The Kef-type antiporter accessory protein and a nanobody: mutations worked step by step

The target is a Kef-type potassium/proton antiporter accessory protein of the CPA2 family, from Methylophilaceae.

Target sequence: MVKHRVLVVMAHPMLESSRVNRALLDAAQGCEGIQVHDLYTHYPEQMIDVAHEQALVDTHDILVFQHPMYWYSCPALLKSWFDSVLSYGWAYGGSANKLSEKAWVHTVSTGGSERVYQRRGYNCFSIAELLRPFEQTARLCGMRYLQPFLVQSADTLSDETLQEYAASYAAWLDGLAKGSWPPQVDSLQSEEAHYLAPADGAGAS

Starting nanobody, numbered sequentially along the chain: QVQLQESGGGLVQAGGSLRLSCAASGSVLSKDVMGWYRQAPGKQREFVAISASRATHIAGSVKGRFTISRDNAKNTVYLQMNSLEPEDTAVYYCNVETSTRRYWGQGTQVTVSA

Here is the predicted structure of the unmutated complex.
């Protein structure tokens, strides 16, 4: 039973050239309870209609940002969407509470493998670390930040593996709509949980 | 390949009501977004309302006076406008949004006299 309204905000400037993001988007469009909104196709001149986008957000409970990892972040139009749509007095600041308790989650594709996104890999940082500005943005807006759906090594996936990812994505989106959510991510709580109490300060106390 | 036909506009005195209709034909799905915008003379087109994902959103300037509804069997969206004010005078445009495109109607004139 569908319980939550899910908006998939798709941001890929060259979607036709992305096997992975096309397959994921096709899977999303086949899901009940999932609304797909393709930013680059809606805004070819990149002039975002802020009132419209805020109305779309208001009519949904879960925002899924589907995009490739571009320069350790997201494509430019999606960043522009955050900058203009998440305005002061609406998304945060003053008495704003329009986004409170809505969920924020990413669907991210990368060319690099998981191996590359770690301390000893080429990119040095995990995907979770690189997505931290988004985690903080969601936190500021009072939203629940959820564990992302990741598709790595995107350019080298076999057709069979890609179809497995597409099926997994459809199931994952269906879970979002039905209240079966991935874990909430709170990197500050995780770091505090690993904090060791200061050494006994007998000489300092 | 979505075609929109608006109706219901006209002249009305302040305090009156009008109901706008917009019938969509072509490749429109029940989950596509349907809505209304308006444009007053010399002003930019302004958001009025949408119906999306079993929910609605009404612009703050007309909240409490305007309501939006939709009949998915007829691919038709309605805008009920009550307590009309001269400031509501505008051309009202129907909008259908698929995942990739927004389609616009030709518009219907609403004129509210003092």
């Amino acid at each position: 039973m569908v319980k939550h309204r899910v908006l998939v905000v798709m941001a890929h400037p060259m979607l036709e050239s992305s096997r992975v993001n096309r397959a994921l988007l096709d899977a999303a469009q086949g899901c009940e309870g999932i609304q797909v909104h393709d930013l680059y196709t809606h805004y070819p001149e990149q002039m975002i209609d802020v009132a419209h986008e805020q109305a779309l957000v208001d009519t949904h409970d879960i925002l899924v940002f589907q995009h490739p990892m571009y320069w350790y972040s997201c494509p430019a139009l999606l960043k522009s969407w955050f900058d203009s749509v998440l305005s002061y007095g609406w998304a945060y600041g003053g008495s704003a509470n329009k986004l409170s308790e809505k969920a924020w989650v990413h669907t991210v594709s990368t060319g690099g493998s998981e191996r590359v996104y770690q301390r000893r890999g080429y990119n040095c940082f995990s995907i979770a670390e690189l997505l931290r500005p988004f985690e903080q943005t969601a936190r500021l807006c009072g939203m629940r930040y959820l564990q992302p759906f990741l598709v790595q090594s995107a350019d080298t996936l076999s057709d069979e593996t890609l179809q497995e990812y597409a099926a997994s994505y459809a199931a994952w989106l269906d879970g979002l709509a039905k209240g079966s959510w991935p874990p909430q991510v709170d990197s500050l709580q995780s770091e505090e949980a690993h904090y060791l109490a200061p050494a006994d300060g007998a000489g300092a106390s | 390949q979505v075609q929109l036909q608006e109706s219901g506009g006209g002249l009305v005195q302040a305090g009156g009501s009008l109901r706008l209709s917009c019938a969509a034909s072509g490749s429109v799905l029940s989950k596509d977004v349907m809505g209304w915008y308006r444009q007053a003379p010399g002003k930019q087109r302004e958001f009025v309302a949408i119906s999306a994902s079993r929910a609605t959103h009404i612009a703050g300037s007309v909240k409490g006076r305007f309501t939006i509804s939709r009949d998915n069997a007829k691919n038709t969206v309605y805008l009920q406008m009550n307590s009309l004010e001269p400031e509501d005078t505008a051309v009202y445009y129907c909008n259908v949004e698929t995942s990739t495109r927004r389609y616009w109607g030709q518009g219907t004139q609403v004129t509210v006299s003092a």

Nobody has measured binding here; every structure and every outcome below is computed by a structure prediction model.

1. Problem: The parent is the starting nanobody. T98 sits in CDR3, and the mutation is T98L, a small polar side chain exchanged for a larger, greasy one. What happens to predicted binding?

Solution: Predicted affinity falls, and the parent stays as it is. In the parent, the backbone of T98 hydrogen-bonds to the target's H42. With L98 that bond is gone and only a light touch on H42 remains. Next door, the binder's E97 picks up a hydrogen bond to H42, while K31 in CDR1 loses its backbone bond to the target's Q35. Leucine's bulk possibly disturbs a stretch of loop that binds through its backbone.

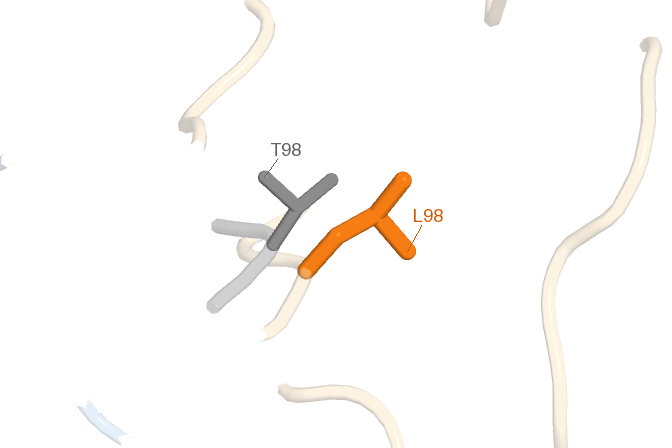
T98L, with the old side chain in gray and the new one in orange; target residues are blue in these close-ups, but none lies close enough to be drawn here. The close-ups each come from a single predicted structure, whose polar contacts are dashed; only those that persist from model to model count as bonds in the text.

2. Problem: Two CDR3 mutations arrive together in the same parent: T98S, which keeps a small hydroxyl side chain, and R102I, which replaces a long, positively charged side chain with a nonpolar one. Does the pair help or hurt?

Solution: The pair is far inferior by the score, so neither mutation is carried forward. The parent's T98 offers its backbone bond to the target's H42, and R102 forms a salt bridge with D49 and packs against H52. The model does not settle on a reliable placement for the double mutant, so its new contacts cannot be read. Isoleucine has no charge to pair with D49, which may matter, but the two effects are not separated.

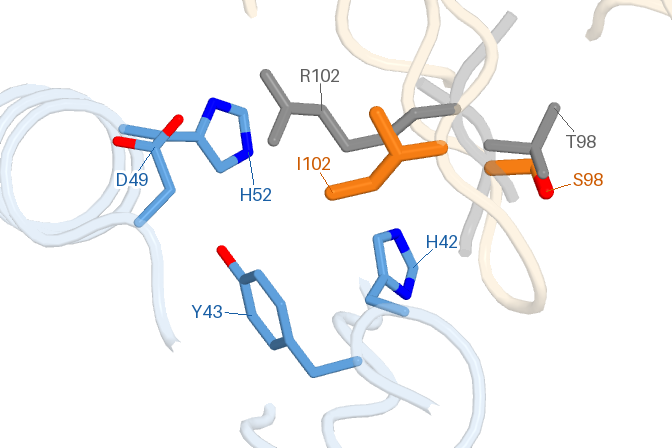
T98S and R102I, with the target's H42, Y43, D49 and H52.

3. Problem: Still in the starting nanobody, V33A trims a CDR1 side chain and R101P puts a proline into CDR3. How does the double mutant compare?

Solution: Predicted affinity drops sharply, and the parent is kept. Neither original residue does much at the interface: V33 lightly touches the target's Q35, H52 and L56, and R101 grazes H42. The double mutant has no dependable predicted pose, so there are no new contacts to compare. Proline restricts a backbone, and that may upset a loop as involved as CDR3; even so, the loss cannot be assigned to either mutation.

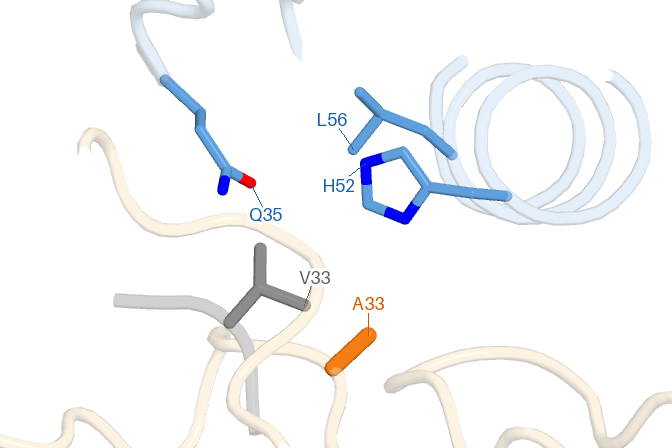
V33A, with the target's Q35, H52 and L56.

4. Problem: The same CDR3 position now changes alone. R101T swaps a long, charged side chain for a short, polar, uncharged one. What does the model make of it?

Solution: R101T is predicted to boost binding, and it becomes part of the parent. The contacts hardly show why. R101 only brushes the target's H42, and T101 does the same, with no other listed contact changing. The gain is plain, but its cause has to be left open. At most, the result says that a positive charge is not needed at this position.

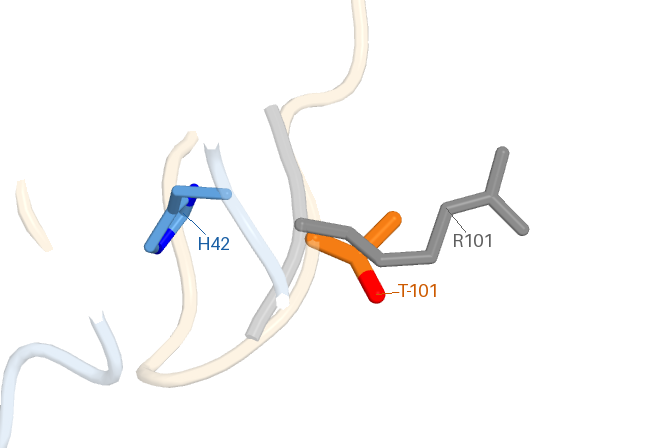
R101T, with the target's H42.

5. Problem: The parent now carries R101T. S53 lies in CDR2, and S53K replaces its small hydroxyl side chain with a long, positively charged one. Is the extra reach useful?

Solution: Predicted affinity falls a long way, and S53 stays. Serine packs against the target's R5 and H60 and hydrogen-bonds to H60. Lysine gives all that up for a salt bridge with the target's E32. Elsewhere, R102 gains a hydrogen bond to Y43 and a salt bridge with E53, yet K31 loses its side-chain bond to the backbone of I34. A likely reason is that a long, positive side chain fits poorly beside R5, which has the same charge.

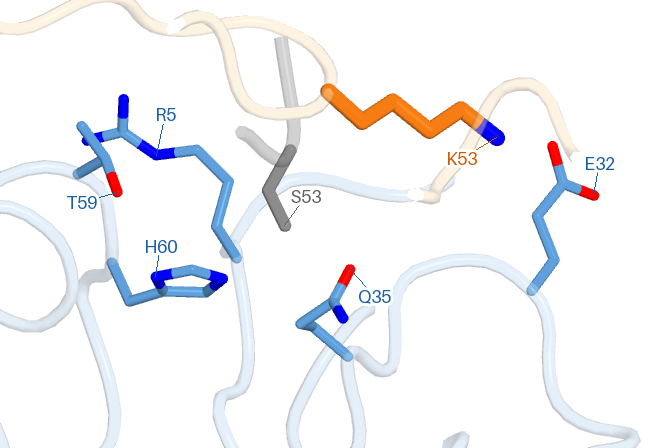
S53K, with the target's R5, E32, Q35, T59 and H60.

6. Problem: Two mutations enter together: D32Y in CDR1, an acidic side chain turned aromatic, and R54G in CDR2, a long, charged side chain removed altogether. Where does the score go?

Solution: The double mutant is superior by the score, and both mutations join the parent. Again the contacts are nearly silent. Residue 32 has no lasting contact with the target as either aspartate or tyrosine. R54 merely grazes the target's V2, and G54 touches nothing steadily. The improvement therefore has no visible explanation at the interface, and since the mutations come as a pair, neither can claim it.

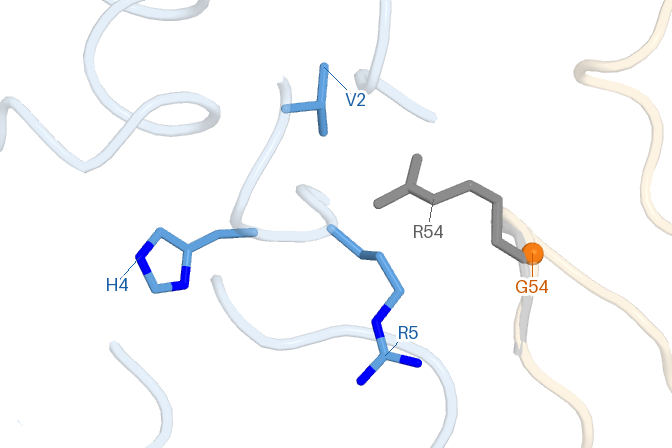
R54G, with the target's V2, H4 and R5.

7. Problem: The parent now holds R101T, D32Y and R54G. In CDR3, R102H exchanges a long, positively charged side chain for a shorter ring. Can histidine stand in for arginine?

Solution: It cannot, according to the model: predicted affinity falls steeply and R102 is retained. Arginine packs on the target's H42 and H52 and forms a salt bridge with D49. Histidine packs on H42 and hydrogen-bonds to it, but loses both H52 and D49. V33 gains packing on Q35 and L56, while K31 loses bonds to the backbone of C31 and I34, and Y37 loses its bond to D49. The shorter side chain probably cannot cover arginine's contacts.

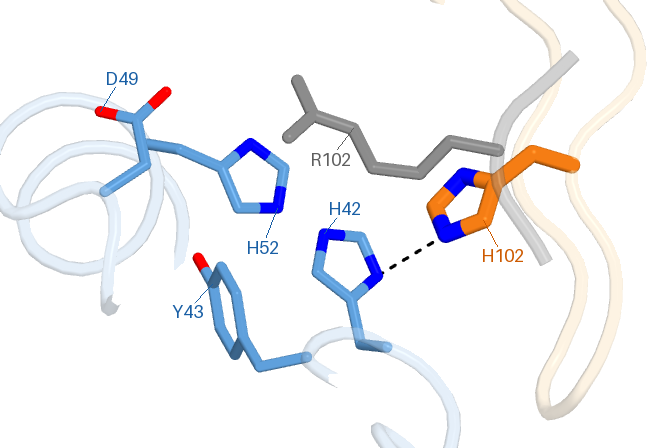
R102H, with the target's H42, Y43, D49 and H52.

8. Problem: H57 belongs to CDR2. The mutation H57E gives this position a negative charge. How does the parent's score respond?

Solution: H57E is predicted to diminish binding severely, and the parent is unchanged. Histidine packs on the target's A55 and D58 and hydrogen-bonds to D58. Glutamate still lies against D58, now with like charges close together, and makes a salt bridge with the target's K98. V33 gains packing on Q35 and L56, but Y37 loses its bond to D49 and I50 its packing on T59. Repulsion between the two acids is the likely problem, and the K98 bridge does not make up for it.

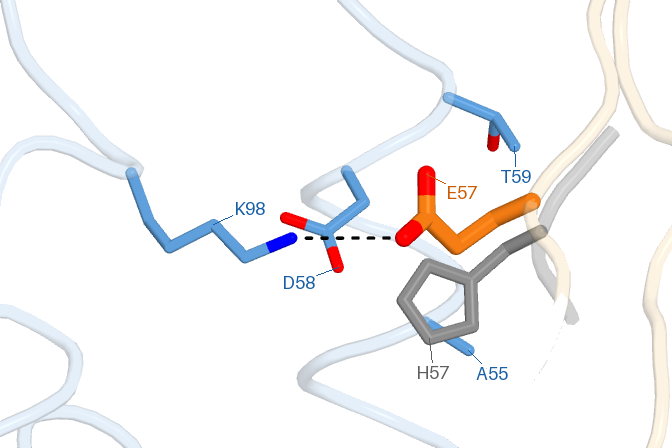
H57E, with the target's A55, D58, T59 and K98.

9. Problem: Two CDR3 mutations come at once, S99I and R102M. Both replace polar or charged side chains with nonpolar ones. What is the combined effect?

Solution: The pair is far inferior by the score and is not kept. S99 hydrogen-bonds to the target's Q29, packs on V36, and through its backbone bonds to D38 and H42. I99 only packs, on Q29 and V36. M102 keeps arginine's packing on H42 and H52 but not the salt bridge with D49. V33 gains packing on Q35, and K31 loses its bonds to the backbone of C31 and I34. Greasy contact seems a poor substitute for lost polar bonds, though the two mutations' shares are unknown.

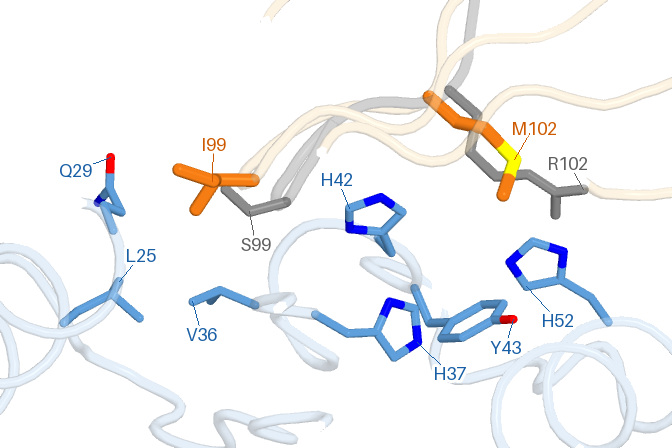
S99I and R102M, with the target's L25, Q29, V36, H37, H42, Y43 and H52.

10. Problem: Position 57 in CDR2 changes again, this time to an uncharged aromatic residue: H57Y. Does a larger ring serve as well as histidine?

Solution: Predicted affinity falls, less drastically than with glutamate, and H57 remains in the parent. Tyrosine preserves the packing on the target's A55 and D58, but the hydrogen bond to D58 disappears. No other listed contact shifts, which makes this a fairly clean comparison. It suggests that the polar link to D58 is worth having, and that packing alone does not replace it.

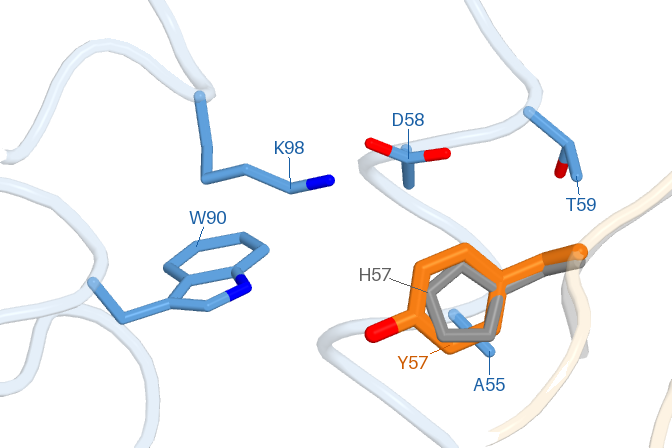
H57Y, with the target's A55, D58, T59, W90 and K98.

11. Problem: I50F in CDR2 trades a branched nonpolar side chain for a bulkier aromatic one, and T100N in CDR3 trades one polar side chain for another. How does the double mutant fare?

Solution: It fares much worse than the parent by the score, and both mutations are dropped. I50 packs on the target's A55, L56 and T59, and T100 packs on T41. For the double mutant the model offers no pose firm enough to interpret. Phenylalanine may simply be too large for the space isoleucine fills, but T100N could share the blame.

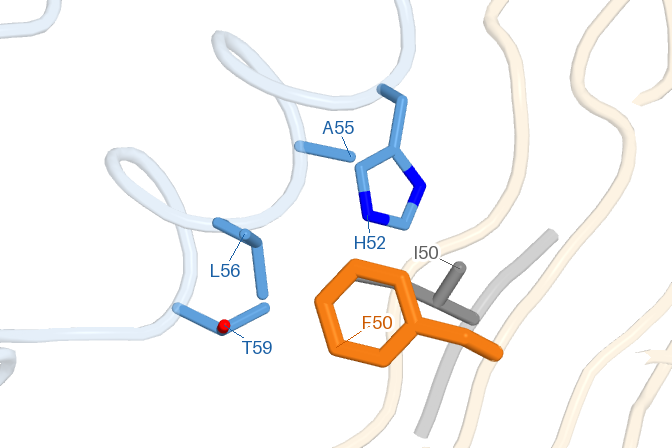
I50F, with the target's H52, A55, L56 and T59.

12. Problem: I50 is now mutated alone, and to something quite different: I50E, a negatively charged side chain. What does the model predict?

Solution: Predicted affinity collapses, and isoleucine stays. The parent's I50 packs on the target's A55, L56 and T59, a largely nonpolar patch. The variant's placement is too uncertain for its contacts to be trusted. Burying a charge against nonpolar neighbors is usually costly, which is a reasonable explanation here, and with only one mutation present the loss belongs to position 50.

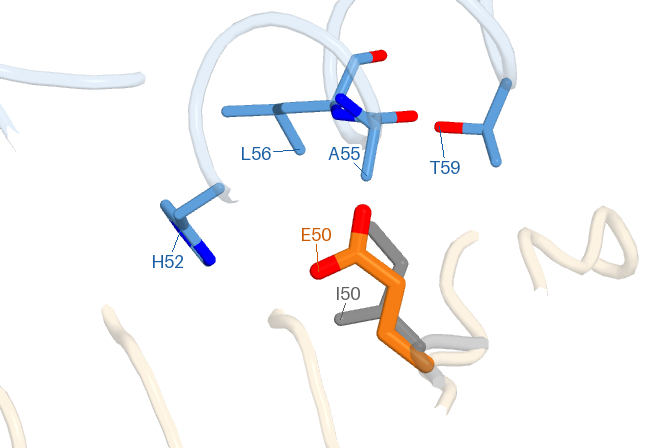
I50E, laid onto the earlier design's pose, with the target's H52, A55, L56 and T59.

13. Problem: N95 stands at the start of CDR3. N95M replaces a polar side chain with a longer, nonpolar one. Does the score move?

Solution: It moves up: N95M is predicted to boost binding and enters the parent. N95 has no lasting contact with the target, whereas M95 lightly touches H52. The larger change is at the neighboring R102, which gives up its salt bridge with D49 and gains hydrogen bonds to Y43 and H52. Methionine's nonpolar bulk may favor this arrangement, but so slight a contact of its own leaves the reason uncertain.

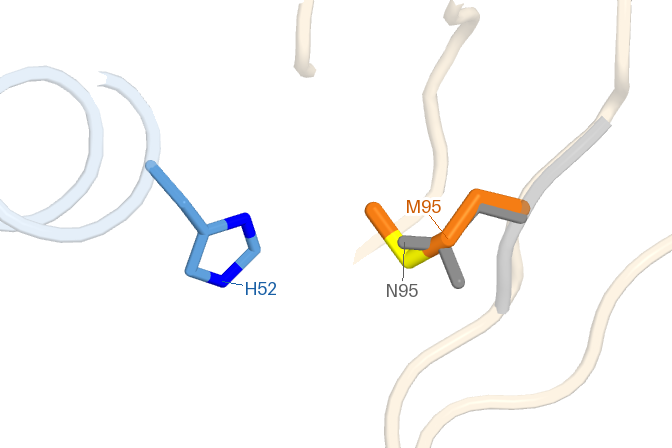
N95M, with the target's H52.

14. Problem: The parent now includes N95M as well. R102E reverses the charge at a CDR3 position already seen as histidine. What follows?

Solution: Predicted affinity falls heavily, and R102 holds its place. Arginine hydrogen-bonds to the target's Y43 and H52 and packs on H52. Glutamate turns to H42 instead, packing on it and hydrogen-bonding to it, and E97 also gains a bond to H42. K31 loses its bond to the backbone of I34. The target's acidic D49 and E53 lie in this neighborhood, so a negative side chain is probably unwelcome.

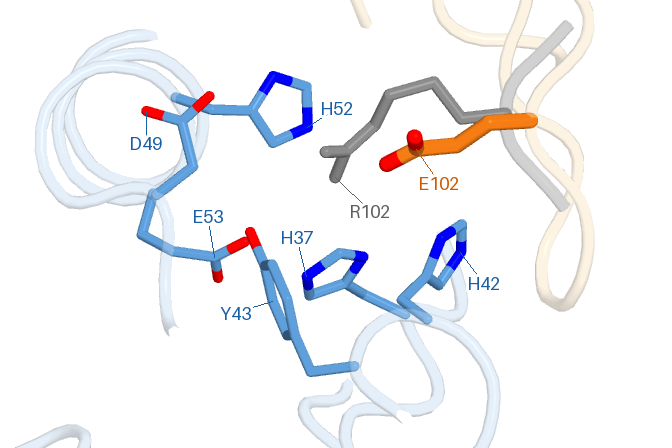
R102E, with the target's H37, H42, Y43, D49, H52 and E53.

15. Problem: V33 in CDR1 becomes much larger and aromatic with V33Y. Is there more binding to be had from a bigger side chain?

Solution: Not by this prediction: V33Y is inferior by the score, and valine is kept. V33 only skims the target's Q35 and L56, while Y33 packs on Q35, L56 and H60. A52 also gains packing on T59. Against that, I50 loses its packing on A55, L56 and T59. The likely reading is that the bulky ring displaces I50, so that contact gained at one position is paid for at another.

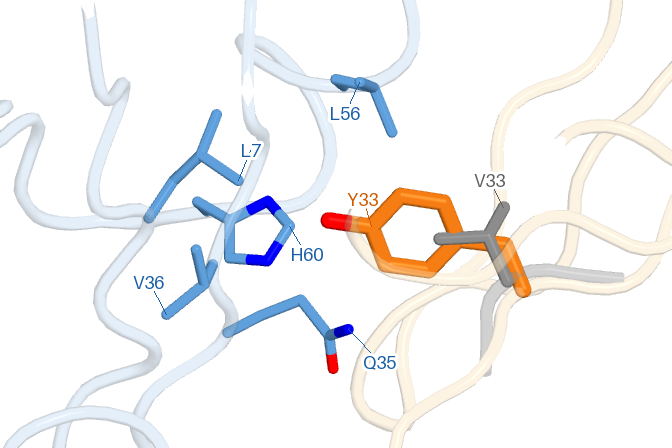
V33Y, with the target's L7, Q35, V36, L56 and H60.

16. Problem: A55G removes a methyl group in CDR2, and M95S makes position 95 of CDR3 small and polar. What do the two do together?

Solution: Together they are predicted to diminish binding greatly, and the parent stands. The binder's A55 packs on the target's R5 and T59; G55 only touches T59. M95's light contact with H52 vanishes with serine. R102 regains its salt bridge with D49, but K31 loses the backbone of I34, I50 loses T59 and S53 loses R5. Lost nonpolar surface fits the result, though it cannot be divided between the mutations.

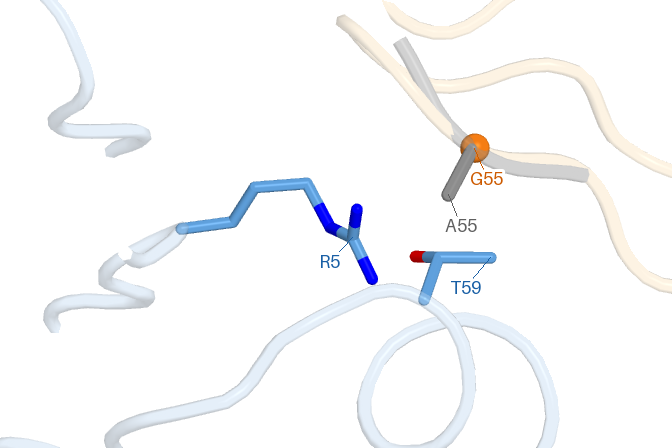
A55G, with the target's R5 and T59.

17. Problem: H57W in CDR2 and R102I in CDR3 put nonpolar bulk at two positions that have both been mutated before. How does the pair score?

Solution: Far below the parent, so neither mutation is accepted. H57 packs on the target's A55 and D58 and hydrogen-bonds to D58; R102 hydrogen-bonds to Y43 and H52 and packs on H52. The model gives the double mutant no trustworthy pose. Isoleucine cannot make arginine's hydrogen bonds, and tryptophan is a bulky replacement for histidine, but the separate costs remain unknown.

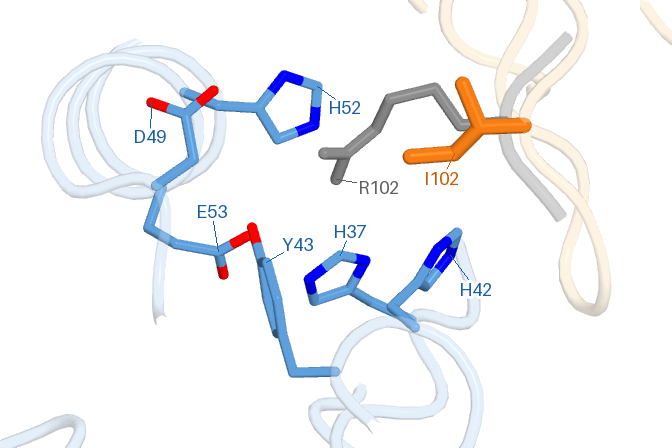
R102I, laid onto the earlier design's pose, with the target's H37, H42, Y43, D49, H52 and E53.

The overall best is therefore the parent left after N95M. It carries D32Y, R54G, N95M and R101T, and its predicted affinity is far superior to that of the starting nanobody.

Final sequence: QVQLQESGGGLVQAGGSLRLSCAASGSVLSKYVMGWYRQAPGKQREFVAISASGATHIAGSVKGRFTISRDNAKNTVYLQMNSLEPEDTAVYYCMVETSTTRYWGQGTQVTVSA

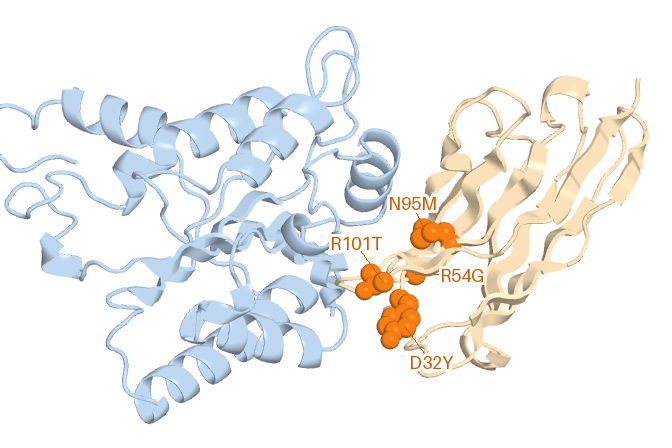
The whole final complex, with the target pale blue, the binder pale orange and the side chains that differ from the start shown as orange spheres.

What does this target want from a binder? The predictions favor a nonpolar, mid-sized side chain at position 50, lying against the target's A55, L56 and T59. A charge there is heavily penalized; phenylalanine also loses, but only in company with T100N. Position 33 does best with valine: tyrosine costs I50 its contacts, and alanine has been tried only beside R101P.

At position 57, histidine is favored for joining packing with a hydrogen bond to the target's D58. Tyrosine keeps the packing and still loses, and an acid does worse. Position 53 wants a small, polar side chain near R5 and H60, not a long, positive one. Alanine at 55 looks better than glycine, though that test included M95S.

In CDR3, arginine at 102 is favored in every comparison. Histidine and glutamate each fail alone, while isoleucine and methionine fail in pairs. Its partners may shift among D49, Y43 and H52. Around T98 and S99, the loop's backbone bonds to H42 and D38 seem worth protecting, and leucine at 98 is a clear loss.

The improvements mostly come from positions with little or no direct contact: threonine at 101, methionine at 95, and the untangled pair D32Y and R54G. The predictions favor these mutations without explaining them well. K31, Y37, F47 and E97 also contact the target but are never mutated here, so keeping them is prudence, not a tested rule.